# Side-chain swaps in a minibinder against an acetyltransferase

A tryptophan in a loop of the target, an acetyltransferase, marked one edge of the binding site. The site also included a group of phenylalanines, an exposed strand and a patch of charged residues.

Target sequence: MIEGIKFIKAEEKYIYSYWQTFDKIAKERKYLAMDEAFPFEETVEFIKNTINKNLPQLFIIDLESDNCIGWCDVLPKTEKVGYLGMGILKEYREKGIGSSLLKQIIDLSKEYGYEKIELDVFKSNSRAIHVYKSLGFVEVNTISSGFTWNDRPVKEEVIQMELTLI

Starting 72-residue minibinder: MKEPRYKSGQIWVEDKNDEEVTATFYISSEDFGVSDTIEVEVEVRGKTHYVEVPFSQYLIFFLLEVLRELIQ

All structures, and all gains, losses and ties in binding, were computed rather than measured. Each mutant was made from, and compared with, the best design so far, called the reference.

## The binder's loops and the start of its helix

With lysine in place of Val34, the binder was predicted to bind about as strongly as the starting design. Neither side chain made steady contact with the target from this loop position, and the swap was not kept.

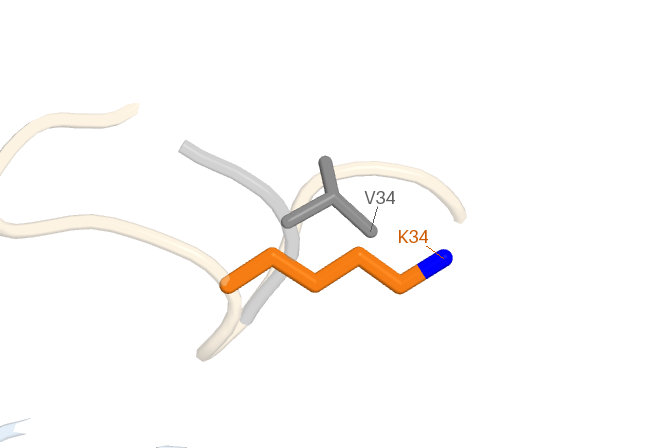
Lysine in place of Val34, with the old side chain gray and the new one orange; target residues, blue in the close-ups, are too distant to appear here. Only one of the repeated predictions is pictured each time, with dashes for its possible hydrogen bonds; the text counts only contacts that most of the models share.

For the mutant with arginine in place of Met1, tryptophan in place of Pro54 and valine in place of Phe61, predicted binding strength persisted. In the helix, Phe61 had touched target Ala33, Tyr83, Asp120 and Val158, whereas valine reached only Tyr83. Trp54 gained packing against target Lys53 and Pro76, which may have compensated, while Arg1 made no steady contact. The reference stood.

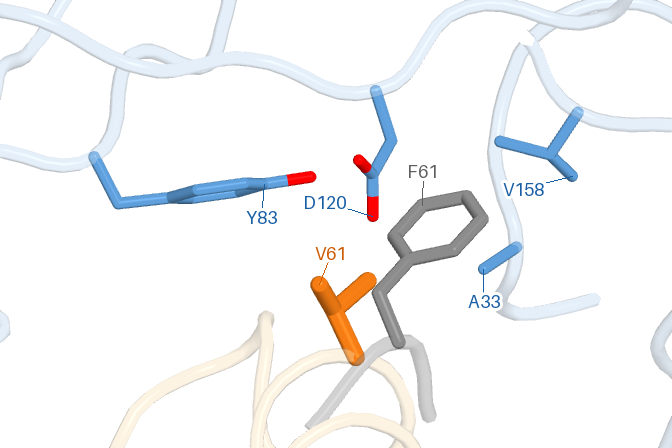
Valine in place of Phe61, with target Ala33, Tyr83, Asp120 and Val158.

Asparagine in place of Asp36, proline in place of Gln57 and asparagine in place of Tyr58 together made no clear difference to modelled binding. These loop swaps gave up a salt bridge to target Lys53 and hydrogen bonds to target Tyr18, Trp71 and Asp73. Packing possibly offset the losses, since Pro57 lay against target Phe22, Leu32 and Trp71, and Asn36 against target Phe46. This mutant was set aside.

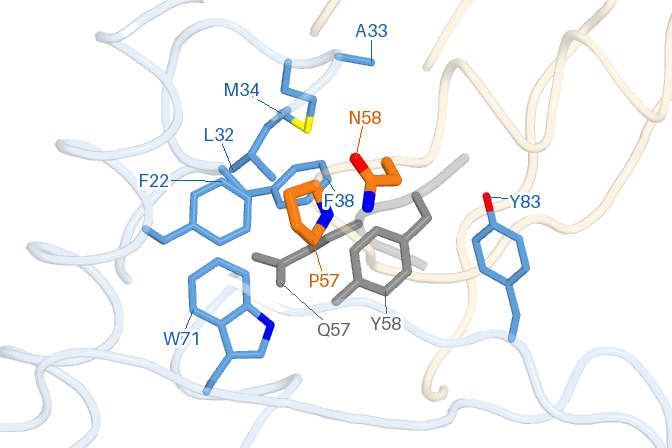
Proline in place of Gln57 and asparagine in place of Tyr58, with target Phe22, Leu32, Trp71 and Tyr83.

Given isoleucine in place of Ser29, proline in place of Gln57 and isoleucine in place of Leu64, the binder was predicted to bind more strongly. Ile29 rested on target Pro39, where serine had only grazed target Glu42. Pro57 lost the hydrogen bond to target Tyr18 but added Phe38 to its contacts with target Phe22 and Phe46, and Ile64 still met target Ser145. Extra nonpolar packing was a plausible cause, though no swap was isolated. This mutant became the reference.

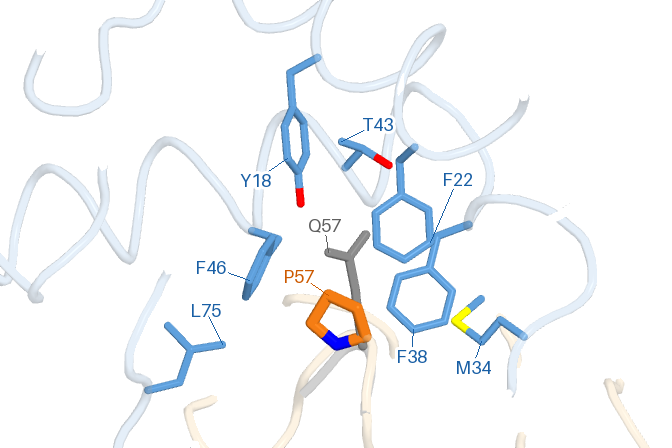
Proline in place of Gln57, with target Tyr18, Phe22, Phe38 and Phe46.

## The target's exposed strand and phenylalanine cluster

For the mutant with glutamate in place of Arg5, tyrosine in place of Phe25 and glutamine in place of Ile64, computed affinity held level. Gln64 formed hydrogen bonds from the helix to target Ser145 and the Gly146 backbone. However, position 5 traded a salt bridge with target Glu42 for packing against Pro39, and position 25 lost contact with the target's loop tryptophan, Trp149. Gains and losses appeared to cancel, and the reference was retained.

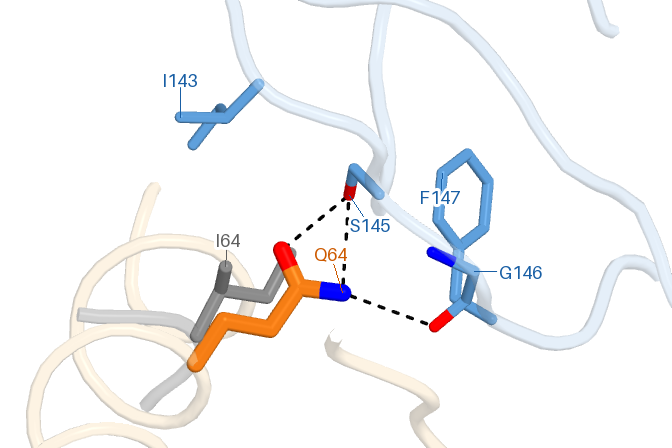
Glutamine in place of Ile64, with target Ile143, Ser145, Gly146 and Phe147.

Tyrosine in place of Phe25, leucine in place of Phe55 and glutamine in place of Leu59 greatly impaired predicted binding. No reliable complex emerged, so only the old contacts offered clues. Phe55 had lain against target Phe38 and Phe46, and Leu59 had brushed target Phe38. As Tyr25 was tolerated in the preceding mutant, the smaller or more polar side chains facing these rings were the likelier cause. All three swaps were dropped.

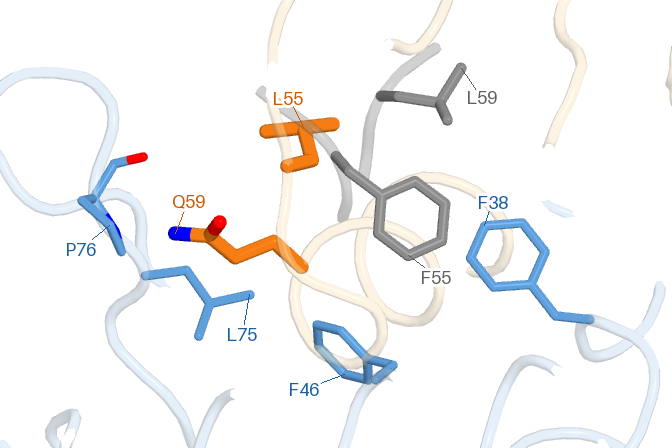
Leucine in place of Phe55 and glutamine in place of Leu59, overlaid on the reference pose with target Phe38 and Phe46.

With glutamine in place of Val13, valine in place of Pro57 and tryptophan in place of Arg68, the binder was expected to bind about as strongly as the reference. Gln13, on the first strand, gained a hydrogen bond to target Ser145. Val57 met the same target phenylalanines as proline, and Trp68 met target Ile143 as arginine had. These largely preserved contacts were consistent with a tie, and nothing was carried forward.

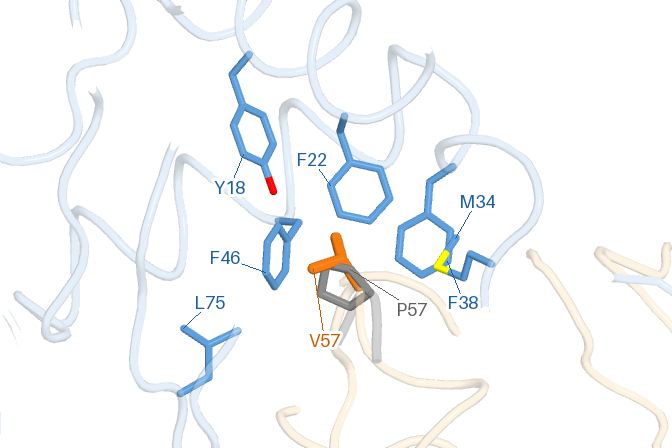
Valine in place of Pro57, with target Phe22, Phe38 and Phe46.

## The binder's helix and the loop leading into it

For the mutant with methionine in place of Lys7, threonine in place of Tyr58 and glutamine in place of Glu65, predicted binding strength shrank sharply. The binder could not be placed with confidence. Lys7 and Glu65 had formed salt bridges with target Glu36 and Lys77, respectively, which neutral side chains cannot reproduce, and Tyr58 had hydrogen-bonded to target Trp71 and Asp73. Any of these losses may have contributed, and the mutant was discarded.

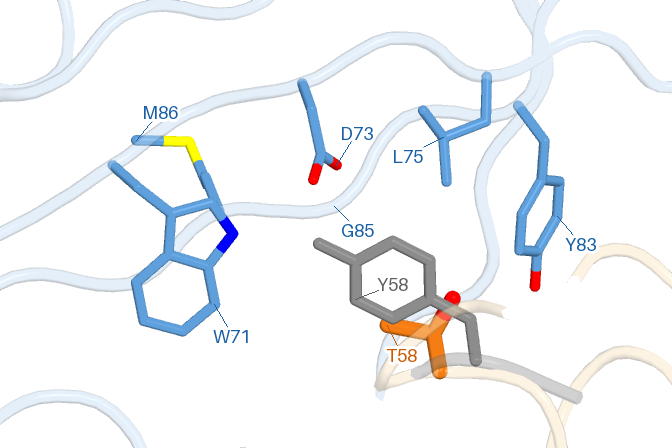
Threonine in place of Tyr58, with target Trp71, Asp73, Tyr83 and Gly85.

Aspartate in place of Tyr58, proline in place of Phe62 and arginine in place of Glu65 improved modelled binding. Asp58 left the tyrosine's partners and accepted hydrogen bonds from the backbone of target Ala33 and Met34. Pro62 kept contact with target Tyr83 but not Lys77. Arg65 formed salt bridges with target Glu118 and Asp120 and a hydrogen bond to the target's Leu119 backbone, at the price of sitting near the like charge of target Lys77. The new polar contacts presumably outweighed that cost, and the three swaps entered the reference together.

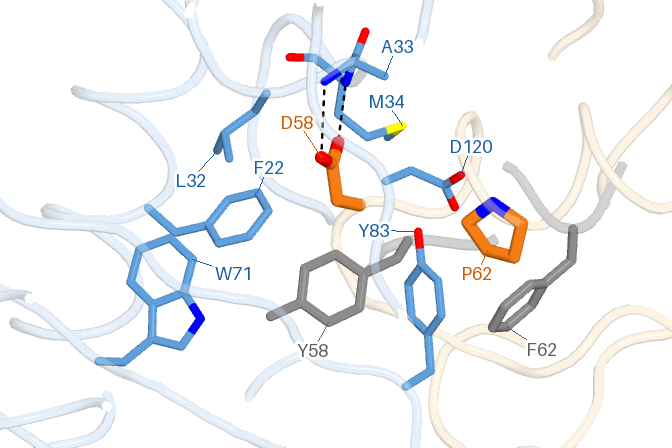
Aspartate in place of Tyr58 and proline in place of Phe62, with target Leu32, Ala33, Met34 and Tyr83.

With valine in place of Pro57 as its only swap, the binder was predicted to bind less strongly. Both residues touched target Phe22 and Phe46, so local contacts did not explain the decline, although binder Trp12 and Phe25 lost packing against target Thr148 and Trp149. Proline's rigid ring may have steadied the loop. Valine's earlier tie had come with other swaps and different neighbours, and Pro57 stayed.

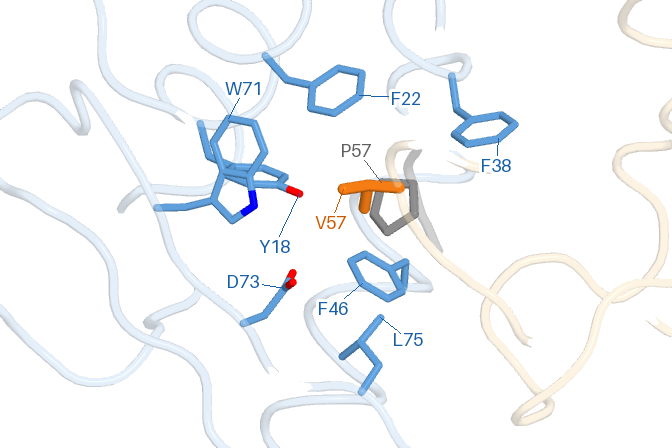
Valine in place of Pro57, with target Tyr18, Phe22, Phe46 and Trp71.

## The binder's first strand and helix face

For the mutant with asparagine in place of Lys7, computed binding strength persisted. Asparagine kept the packing against target Trp149 and the hydrogen bond to target Asn150, but lost the salt bridge to target Glu36. That charge pair therefore seemed dispensable, although Lys7 remained in the reference.

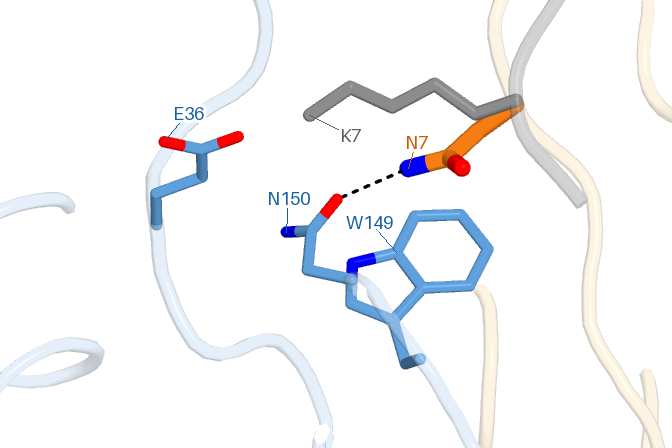
Asparagine in place of Lys7, with target Glu36, Trp149 and Asn150.

Threonine in place of Ser8, isoleucine in place of Leu59 and glutamate in place of Arg65 severely impaired predicted binding. No dependable structure resulted. Ser8 had only skimmed the target, while Leu59 had lain against target Phe38. Glutamate could not replace arginine's salt bridges to target Glu118 and Asp120, but earlier references had carried Glu65, so its new surroundings or the altered branching at position 59 may also have mattered. The swaps were rejected.

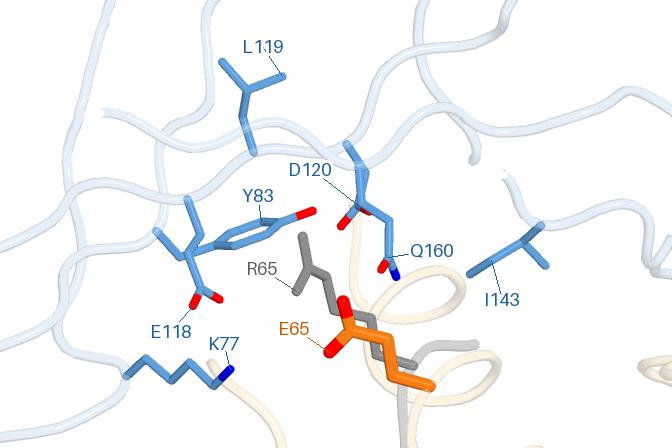
Glutamate in place of Arg65, overlaid on the reference pose with target Lys77, Glu118 and Asp120.

With histidine in place of Phe61, the binder was expected to bind far less strongly. Its position on the target became uncertain. Phe61 had sat among target Ala33, Asp120, Phe122 and Val158, a mostly nonpolar pocket that probably suited a polar imidazole poorly. Valine had been tolerated here in an earlier combination, suggesting that nonpolar character mattered more than a ring alone. Phe61 was retained.

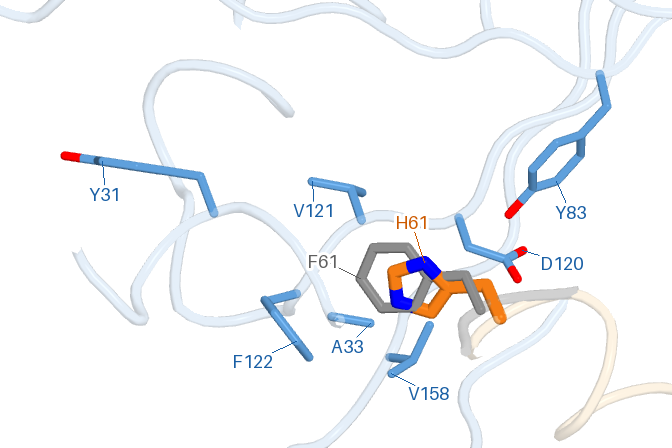
Histidine in place of Phe61, with target Ala33, Asp120, Phe122 and Val158.

## Around target Tyr83 and Glu42

For the mutant with alanine in place of Val34, aspartate in place of Ser56 and lysine in place of Arg68, modelled affinity fell steeply. No trustworthy bound arrangement was found. Val34 had scarcely reached target Asn49, while Ser56 had touched target Tyr83 and Arg68 target Ile143. A new carboxylate close to binder Asp58 may have been unfavorable, but the cause remained unresolved. The reference was unchanged.

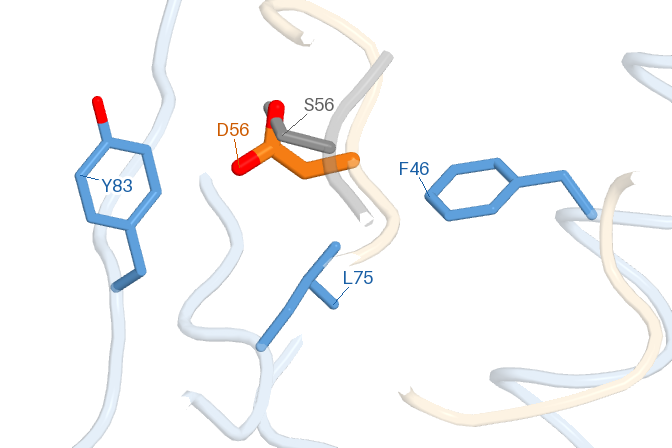
Aspartate in place of Ser56, with target Phe46, Leu75 and Tyr83.

Valine in place of Ile29, proline in place of Phe61 and glycine in place of Pro62 heavily impaired computed binding. The complex could not be modelled reliably. Ile29 had contacted target Pro39 and Glu42, and Pro62 target Tyr83. Removing the Phe61 ring probably left its pocket underfilled, and adjacent proline and glycine may have disturbed the helix. None of the swaps was kept.

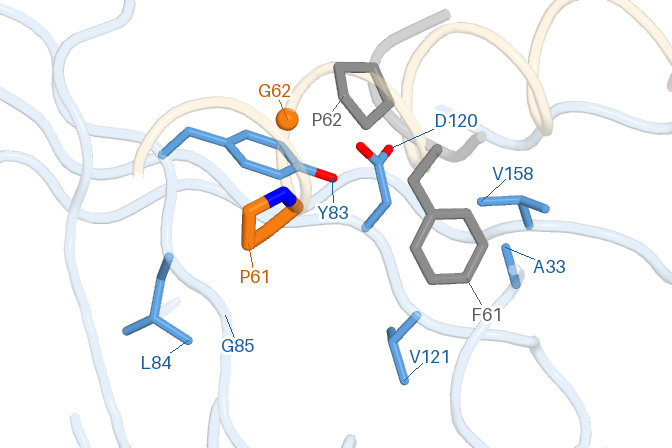
Proline in place of Phe61 and glycine in place of Pro62, overlaid on the reference pose with target Ala33, Tyr83 and Val158.

With isoleucine in place of Phe32, the binder was predicted to bind more strongly. Both side chains lay against target Phe38 and Glu42, so the loop's own contacts did not explain the gain. Elsewhere, the backbone of binder Trp12 gained a hydrogen bond to target Ser145, and binder Ile64 regained packing against that serine. The smaller side chain may have let the binder settle differently, and the swap was kept.

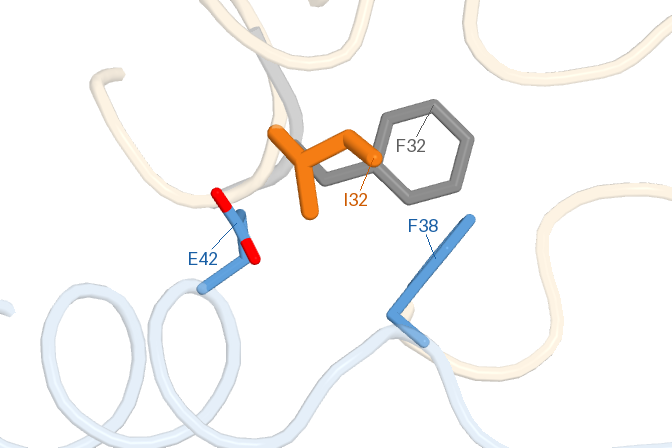
Isoleucine in place of Phe32, with target Phe38 and Glu42.

## The whole interface

The Ile32 mutant was the best design overall, with a confidently modelled interface and far better predicted binding than the start. It also carried Ile29, Pro57, Asp58, Pro62, Ile64 and Arg65.

Final sequence: MKEPRYKSGQIWVEDKNDEEVTATFYISIEDIGVSDTIEVEVEVRGKTHYVEVPFSPDLIFPLIRVLRELIQ

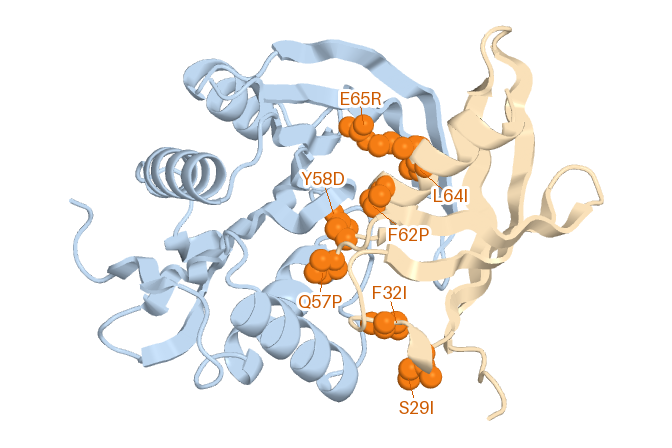
The final complex, with the target pale blue, the binder pale orange and side chains that differ from the start as orange spheres.

The predictions favored an interface centred on the binder's helix and the loop before it. Phe55, Pro57 and Leu59 together gave nonpolar cover to target Phe22, Phe38 and Phe46, and Phe61 filled the pocket by target Phe122 and Val158. A short hydrogen-bond acceptor at position 58 for the target's Ala33 and Met34 backbone, proline at 62, and arginine at 65 for target Glu118 and Asp120 were favored as a set. Around this centre, isoleucine suited positions 29, 32 and 64, and the backbone of binder Gln10, Trp12 and Glu14 paired with the target strand from Ser144 to Thr148. Binder Lys7, Phe25 and Ile27 lay against target Trp149, although position 7 did not need its charge.

Single swaps argued against histidine at binder position 61 and valine at 57, and preferred isoleucine to phenylalanine at 32. With less certainty about the individual causes, the predictions also disfavored combinations that shrank Phe55 and made position 59 polar, put an acid at 56, returned 65 to glutamate, or placed proline and glycine at 61 and 62.